# Editing a minibinder against peptide deformylase

A glutamate on a loop of peptide deformylase offers a binder several things to hold: a negative charge, a short stretch of hydrocarbon and backbone groups that can form hydrogen bonds. This bacterial enzyme was the target for a 77-residue minibinder. Every structure and binding effect described here was computed, and none was measured.

Target sequence: MKRKVRIVGDKVLRKVAEPVSRITPDLSKLISDMFETMKESNGIGLAAPQVGVSKRVIVISVPMEDEGVHKAALINPEIAQYSVEEDILEEGCLSVPGVVAEVKRPVAIKVRAIDGIKKKKTNFEAEGLLARCIMHEIDHLDGKLFIDRAGISEKEAAEIISKKKVKSES

Starting binder: QSFIFRYLERQLKKFQKAEKEGDKEGVERLMKNFYIFVSPKRAKKLKKNLNEGNYKEVERLFKKVIRKFEDRDDAFQ

The predicted pose of the binder on its target:
Amino acid sequence: MKRKVRIVGDKVLRKVAEPVSRITPDLSKLISDMFETMKESNGIGLAAPQVGVSKRVIVISVPMEDEGVHKAALINPEIAQYSVEEDILEEGCLSVPGVVAEVKRPVAIKVRAIDGIKKKKTNFEAEGLLARCIMHEIDHLDGKLFIDRAGISEKEAAEIISKKKVKSES
Amino acid sequence: QSFIFRYLERQLKKFQKAEKEGDKEGVERLMKNFYIFVSPKRAKKLKKNLNEGNYKEVERLFKKVIRKFEDRDDAFQ
């Protein structure tokens, strides 16, 4: 089932999400709904707070050239290590529609989590776009938006969103 | 319209710069990050040509992958 995506200004996006203690049927449904919500928007990542659920769950879906998809669902994800090397990349967010900005982040990370698909502990390294997506989604779990790292206030973001809405209605 | 398409275009420019400057470590890092988008068959071909120093063929294959994303509709998030 597609879920409503929450937009900047919604207080849920600023909460620190609660750890998950058990993988219940409701949590499995949330993960499935998050994948569906992300697919409907052609997104490559989504965090549970973005669908109004303040739990530490993220999903990733990076498309491949051959119709394949690199999928992950991570429960209670933690970054155990960041690379010293950083890179600047353009980011956007379904929760801040119409806003795109450059964000500096580490190029590689080591991640510990519970794999929400296989339902077991996982420990892996990510680099490049995958690492960036994971860091972006974990920020959501800590009540952070990419605009915070880009130096764009919620007021500025709201003005950009408002101008886009007026322009499309013209 | 494709975020992946725009991302990969930037990576191709970085690859071309690293190649021109003889930055072999930079080329290897860029290729590491590129393989997640690439079919297993094409990944084997890329690795072979990279190992043989056939950077023109690596660039050609890189461009083929980029074109697969051109007409897609995806977004960061």

In the starting model, that glutamate, target E65, was surrounded by binder F37, S39, R42, V65, K68, F69 and R72. The binder's first two helices lay against target L129, while its tail reached the pocket around target C93 and H136. A script chose the edits, applying each set to the best design so far.

## Step 1: K to D at position 14, F to L at 37, D to T at 73

Modeling suggested that these edits cost the binder affinity, and they were dropped. In helix 1, binder K14 had formed a salt bridge with target D87, which an aspartate cannot do. In helix 2, L37 kept the backbone hydrogen bond to target E65 but lost the ring's packing on V62 and L129. Binder T73 gained a hydrogen bond to target N42, apparently too little to compensate.

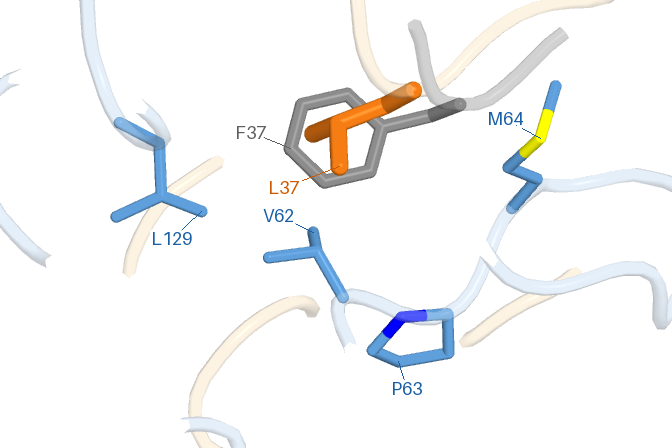
F to L at position 37 near target V62 and L129, with the old side chain gray, the new one orange and target residues blue. In every panel, a dashed line is a polar contact in that particular model; the discussion ignores those that don't recur across predictions.

## Step 2: N to Q at position 33, I to Y at 36, V to D at 38

This variant was predicted to bind more weakly than the best design so far. Binder Q33 added contact with target G128, and Y36 settled against target H70 and L130. However, binder D38 put a negative charge beside target E65, and neighboring S39 lost its hydrogen bonds to that glutamate. Repulsion may have outweighed the added packing.

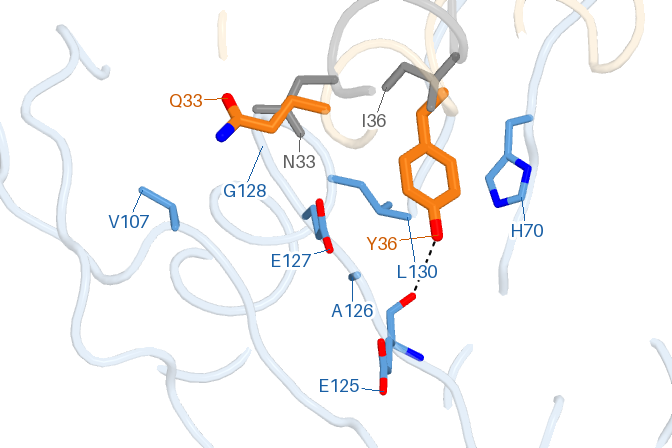
I to Y at position 36 and N to Q at 33, near target H70, E127 and L130.

## Step 3: K to Q at position 14, F to P at 69, A to R at 75

Our model estimated that these edits greatly diminished binding. It could not place the variant reliably, so only the old contacts offer clues. Binder K14 had paired with target D87, F69 had covered target P63 through E65, and A75 had made backbone bonds with target N42 and I44. Proline at 69 removed a broad ring and may have distorted helix 4.

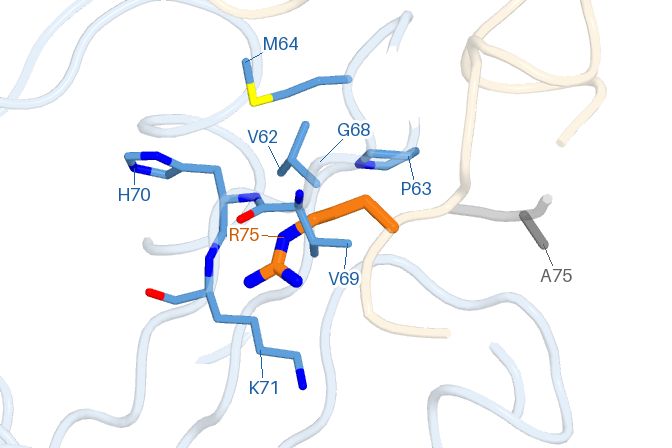
A to R at position 75, laid onto the earlier pose, with target V62, M64 and H70.

## Step 4: I to E at position 4, K to Y at 32, K to R at 68

With these edits introduced, the predicted complex was far weaker, and its geometry was uncertain. Binder I4 had rested on target P63, a nonpolar surface ill suited to glutamate. Tyrosine could not reproduce the salt bridge from binder K32 to target E127. Arginine at 68 preserved the positive charge that had lain against target E65.

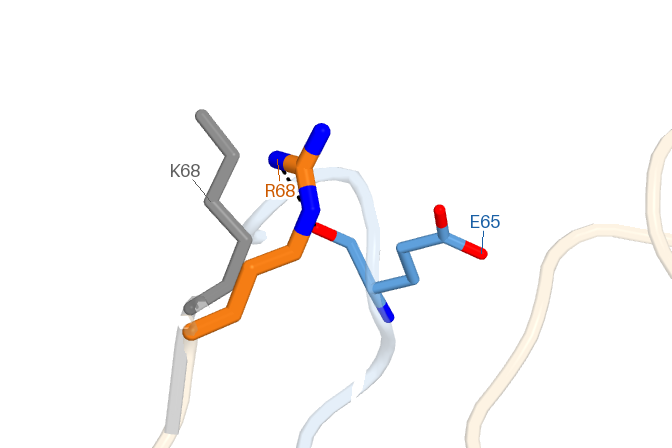
K to R at position 68, with target E65.

## Step 5: K to A at position 32, S to D at 39, A to P at 75

Modeling suggested a large loss of affinity, with no dependable binding arrangement. Each edit threatened a polar contact. Alanine removed the charge facing target E127, and aspartate placed an acid where binder S39 had bonded to target E65. Proline lacks a backbone NH, which could have disrupted the tail's pairing with target N42 and I44.

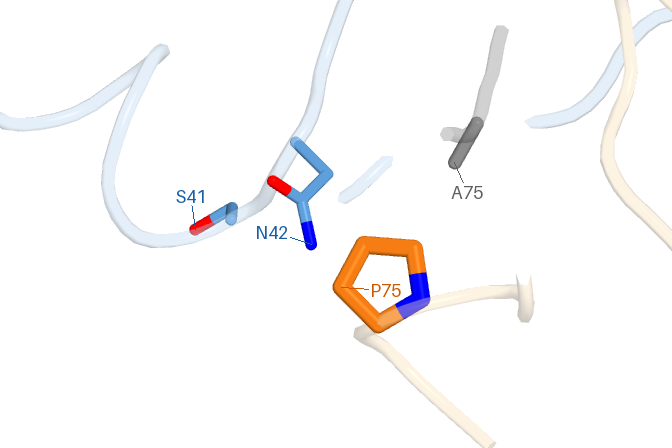
A to P at position 75, laid onto the earlier pose, near target S41 and N42.

## Step 6: I to K at position 36, F to E at 37, F to M at 76

The resulting variant was a weaker predicted binder than the best design so far. Binder F76 had nestled among target I44, E91, G92, L129, R132, C133 and H136, whereas M76 only skimmed the pocket. Binder E37 gave up the packing on target V62 and L129, and K36 found no firm partner. Losing both aromatic anchors probably mattered.

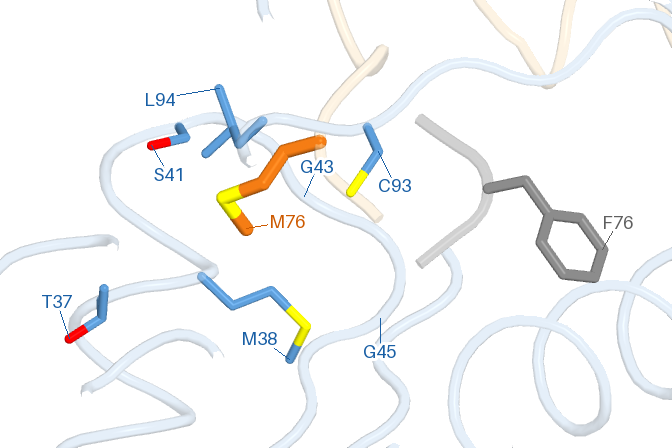
F to M at position 76, with the old binder laid onto the new pose, near target G45, C93 and L94.

## Step 7: Y to H at position 7, K to D at 14, I to V at 36

Our model estimated that this combination reduced binding. Binder H7 still lay on target L89 and L129, and V36 gained a backbone hydrogen bond to target H70. But salt bridges to target D87 and E127 disappeared, along with part of binder S39's hold on target E65, suggesting a cost in polar contacts.

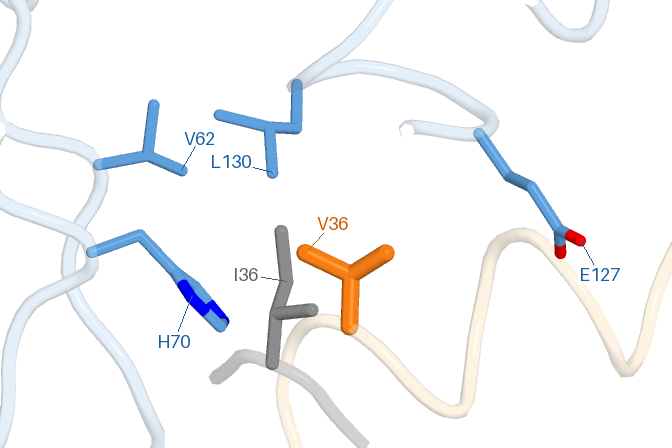
I to V at position 36, near target V62, H70 and L130.

## Step 8: R to N at position 29, V to H at 38, A to Q at 75

Once these edits were introduced, the modeled complex was much weaker. Binder N29 lost arginine's salt bridge to target E85, while H38, like valine, only grazed the target. Binder Q75 no longer made backbone bonds to target N42 and I44. Instead, binder Q77 paired with target I44 and G45, suggesting that the tail had slipped.

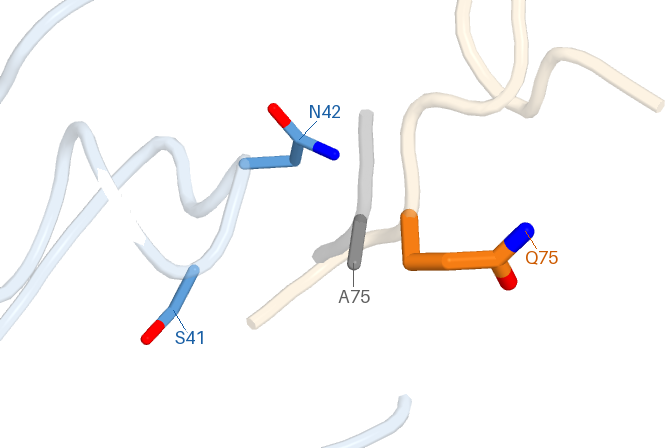
A to Q at position 75, near target S41 and N42.

## Step 9: R to K at position 10, F to A at 37, F to R at 69

Modeling suggested that affinity fell sharply, and the binder's placement was unclear. Binder R10 had only brushed the target strand around L89. The other edits removed rings from target V62 and L129 and from the P63–E65 stretch, making lost nonpolar packing the likelier cause.

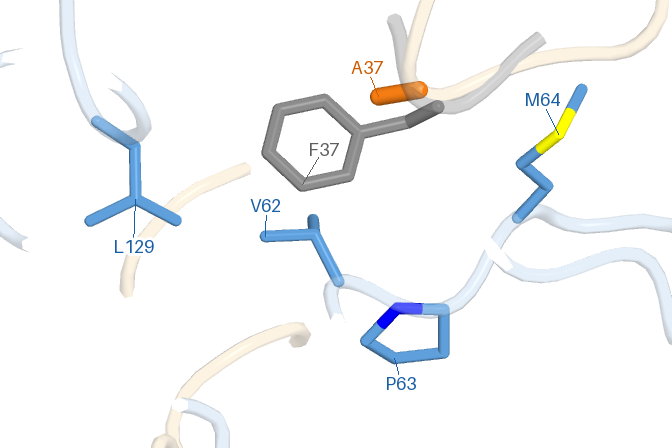
F to A at position 37, laid onto the earlier pose, near target V62 and L129.

## Step 10: F to L at position 3, K to E at 14, F to M at 37

This variant was predicted to bind far more weakly than the best design so far. Binder position 3 shifted from target I44 and L129 to E90 and E91. Binder M37 reached target L129 but not V62, and E14 lost the salt bridge to target D87. The tail also lost a backbone bond to target I44, so the damage could have been widespread.

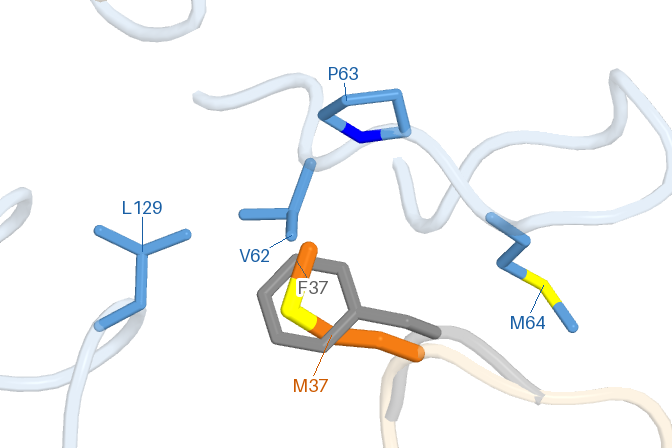
F to M at position 37, near target V62 and L129.

## Step 11: F to N at position 37, R to H at 42, A to P at 75

Our model estimated that these edits severely diminished binding, and it offered no trustworthy structure. Asparagine is a poor match for nonpolar target V62 and L129. Histidine, usually neutral, was unlikely to replace the salt bridge from binder R42 in helix 3 to target E65. Proline again constrained the tail's backbone.

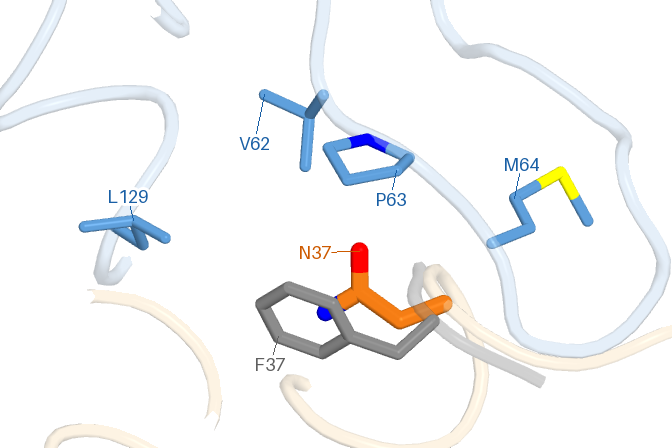
F to N at position 37, laid onto the earlier pose, near target V62 and L129.

## Step 12: D to I at position 74, A to K at 75, Q to L at 77

With these edits, the predicted complex was tighter, and the variant became the best design so far. Binder Q77 had hydrogen-bonded to target Q50, H136, E137 and H140. L77 instead lay against target I44, E91, R132 and H136, partly where binder F76 had been, and made a backbone bond to target G92. F76 moved onto target C93 and L94 and paired with the I44 backbone.

Binder K75 kept the backbone bond to target N42, while I74 gained packing on target P63. The tail seems to have profited from burying more nonpolar surface, though no single edit can be credited.

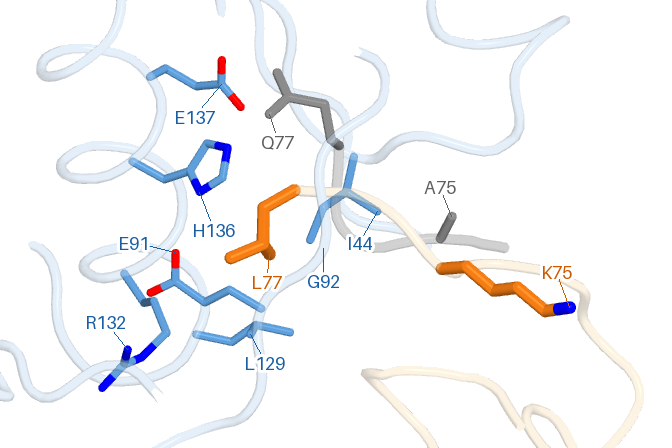
Q to L at position 77 and A to K at 75, near target I44, R132 and H136.

## Step 13: F to L at position 3, N to H at 33, K to Q at 45

Modeling suggested that the binder retained about the same affinity, so these edits were not kept. Binder H33 added a hydrogen bond to target E127 and packing on G128, with no evident net benefit. Binder positions 3 and 45 had little or no contact before or after.

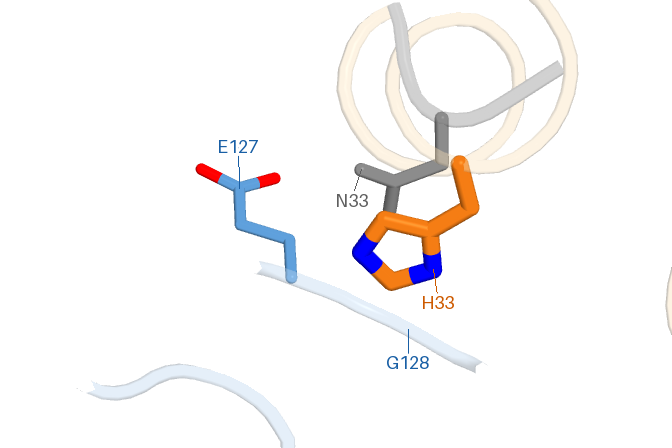
N to H at position 33, near target E127 and G128.

## Step 14: F to Q at position 3, R to N at 29, F to Y at 37

The edited binder was predicted to be weaker than the best design so far. Binder Q3 gained a hydrogen bond to the target E90 backbone, and N29 gave up only a glancing contact. Binder Y37 held target V62 but lost L129, so even an added hydroxyl may fit poorly here. Binder L77 also lost its bond to target G92.

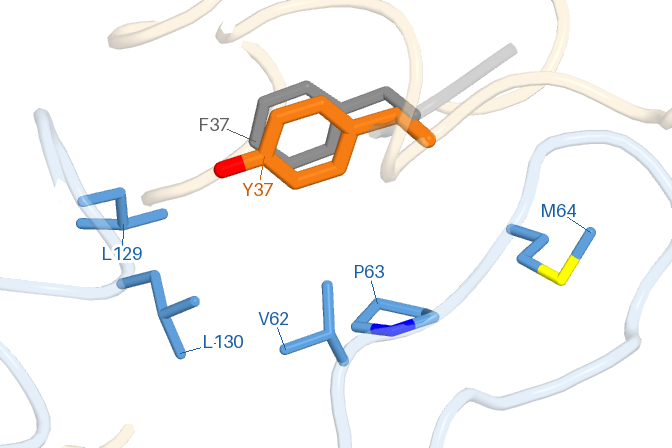
F to Y at position 37, near target V62 and L129.

## Step 15: K to R at position 32, S to T at 39, F to Y at 76

Our model estimated that these edits boosted binding, and all were carried forward. Binder R32 preserved the salt bridge to target E127. T39 traded one of serine's hydrogen bonds to target E65 for packing on target D66. Binder Y76 kept its hold on target I44, C93 and L94, adding G92 and a backbone bond to N42. These conservative edits plausibly refined an existing fit.

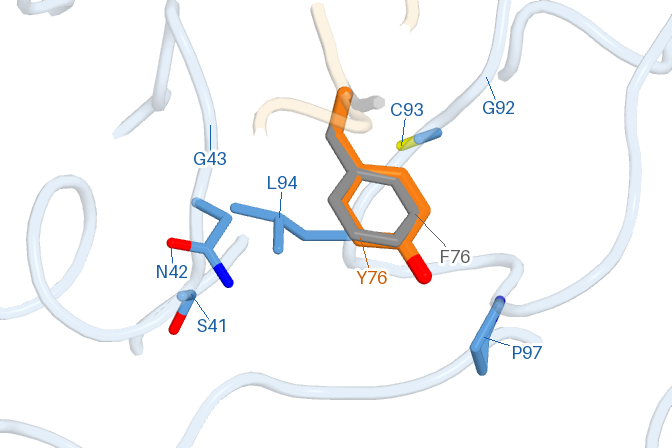
F to Y at position 76, near target G92, C93 and L94.

## Step 16: Y to T at position 7, I to T at 74, Y to S at 76

When these edits were introduced, the modeled complex was far weaker. Binder T7 lost contact with target L89 and L129, and T74 left target P63. Binder S76 still touched target G92 through L94 and gained a hydrogen bond to the L94 backbone. Small polar side chains probably could not replace the surface that the larger ones had buried.

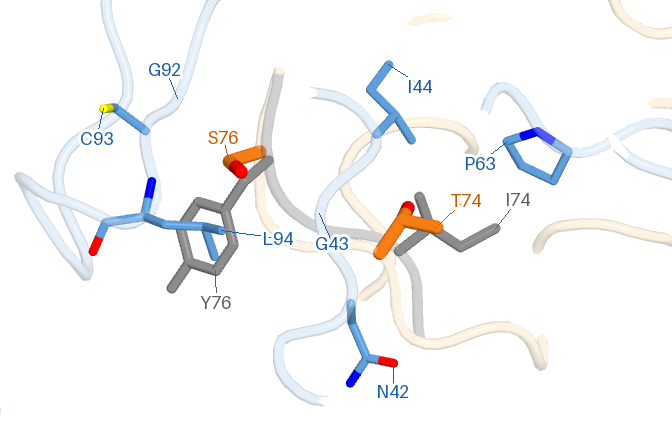
Y to S at position 76 and I to T at 74, near target P63, C93 and L94.

## Step 17: S to G at position 2, F to L at 3, D to N at 73

Modeling suggested that the binder gained affinity, and these edits were kept. The contacts do not explain why. Binder position 2 had no steady partner either way, L3 lost phenylalanine's packing on target L129, and N73 lost aspartate's hydrogen bond to target N42.

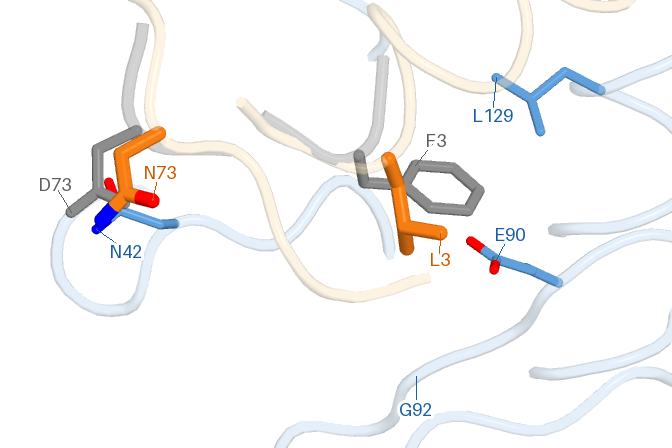
F to L at position 3 and D to N at 73, near target N42, E90 and L129.

## The final design

The overall best design combined the edits from steps 12, 15 and 17. It was predicted to bind far better than the starting binder, with a confidently modeled interface.

Final binder: QGLIFRYLERQLKKFQKAEKEGDKEGVERLMRNFYIFVTPKRAKKLKKNLNEGNYKEVERLFKKVIRKFEDRNIKYL

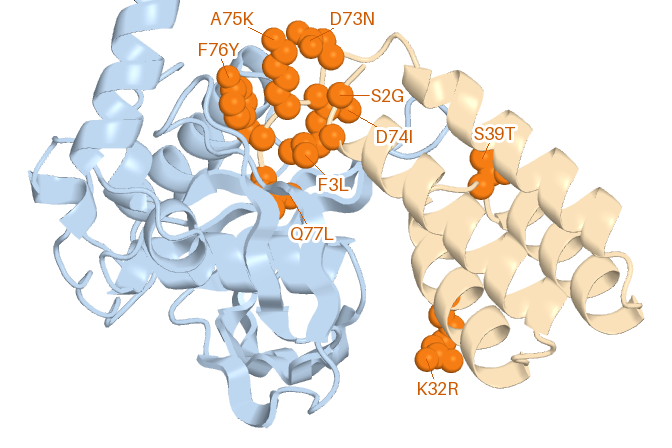
The final complex, with the target pale blue, the binder pale orange and side chains that differ from the start as orange spheres.

## What this target wants from a binder

The predictions favor nonpolar anchors ringed by positive charges, although edits always came in groups, so each preference is an inference. Binder F37 covered both target V62 and L129, which no replacement was seen to do. Binder Y7 supplied a ring for target L89 and L129, while I4, F69 and I74 covered target P63. In the tail, the models favor an aromatic residue at 76 against target C93 and L94, leucine at 77 beside target H136, and a backbone free to pair with target N42, I44 and G92.

Around these anchors, the favored design matched binder K14 with target D87, R32 with target E127 and R42 with target E65, with a small hydroxyl-bearing residue at 39. Binder R6 and R10 also formed salt bridges, to target E90 and E102. The predictions argue against acids at binder positions 14, 38 and 39, proline at 69 or 75, and shrinking or charging the aromatic anchors.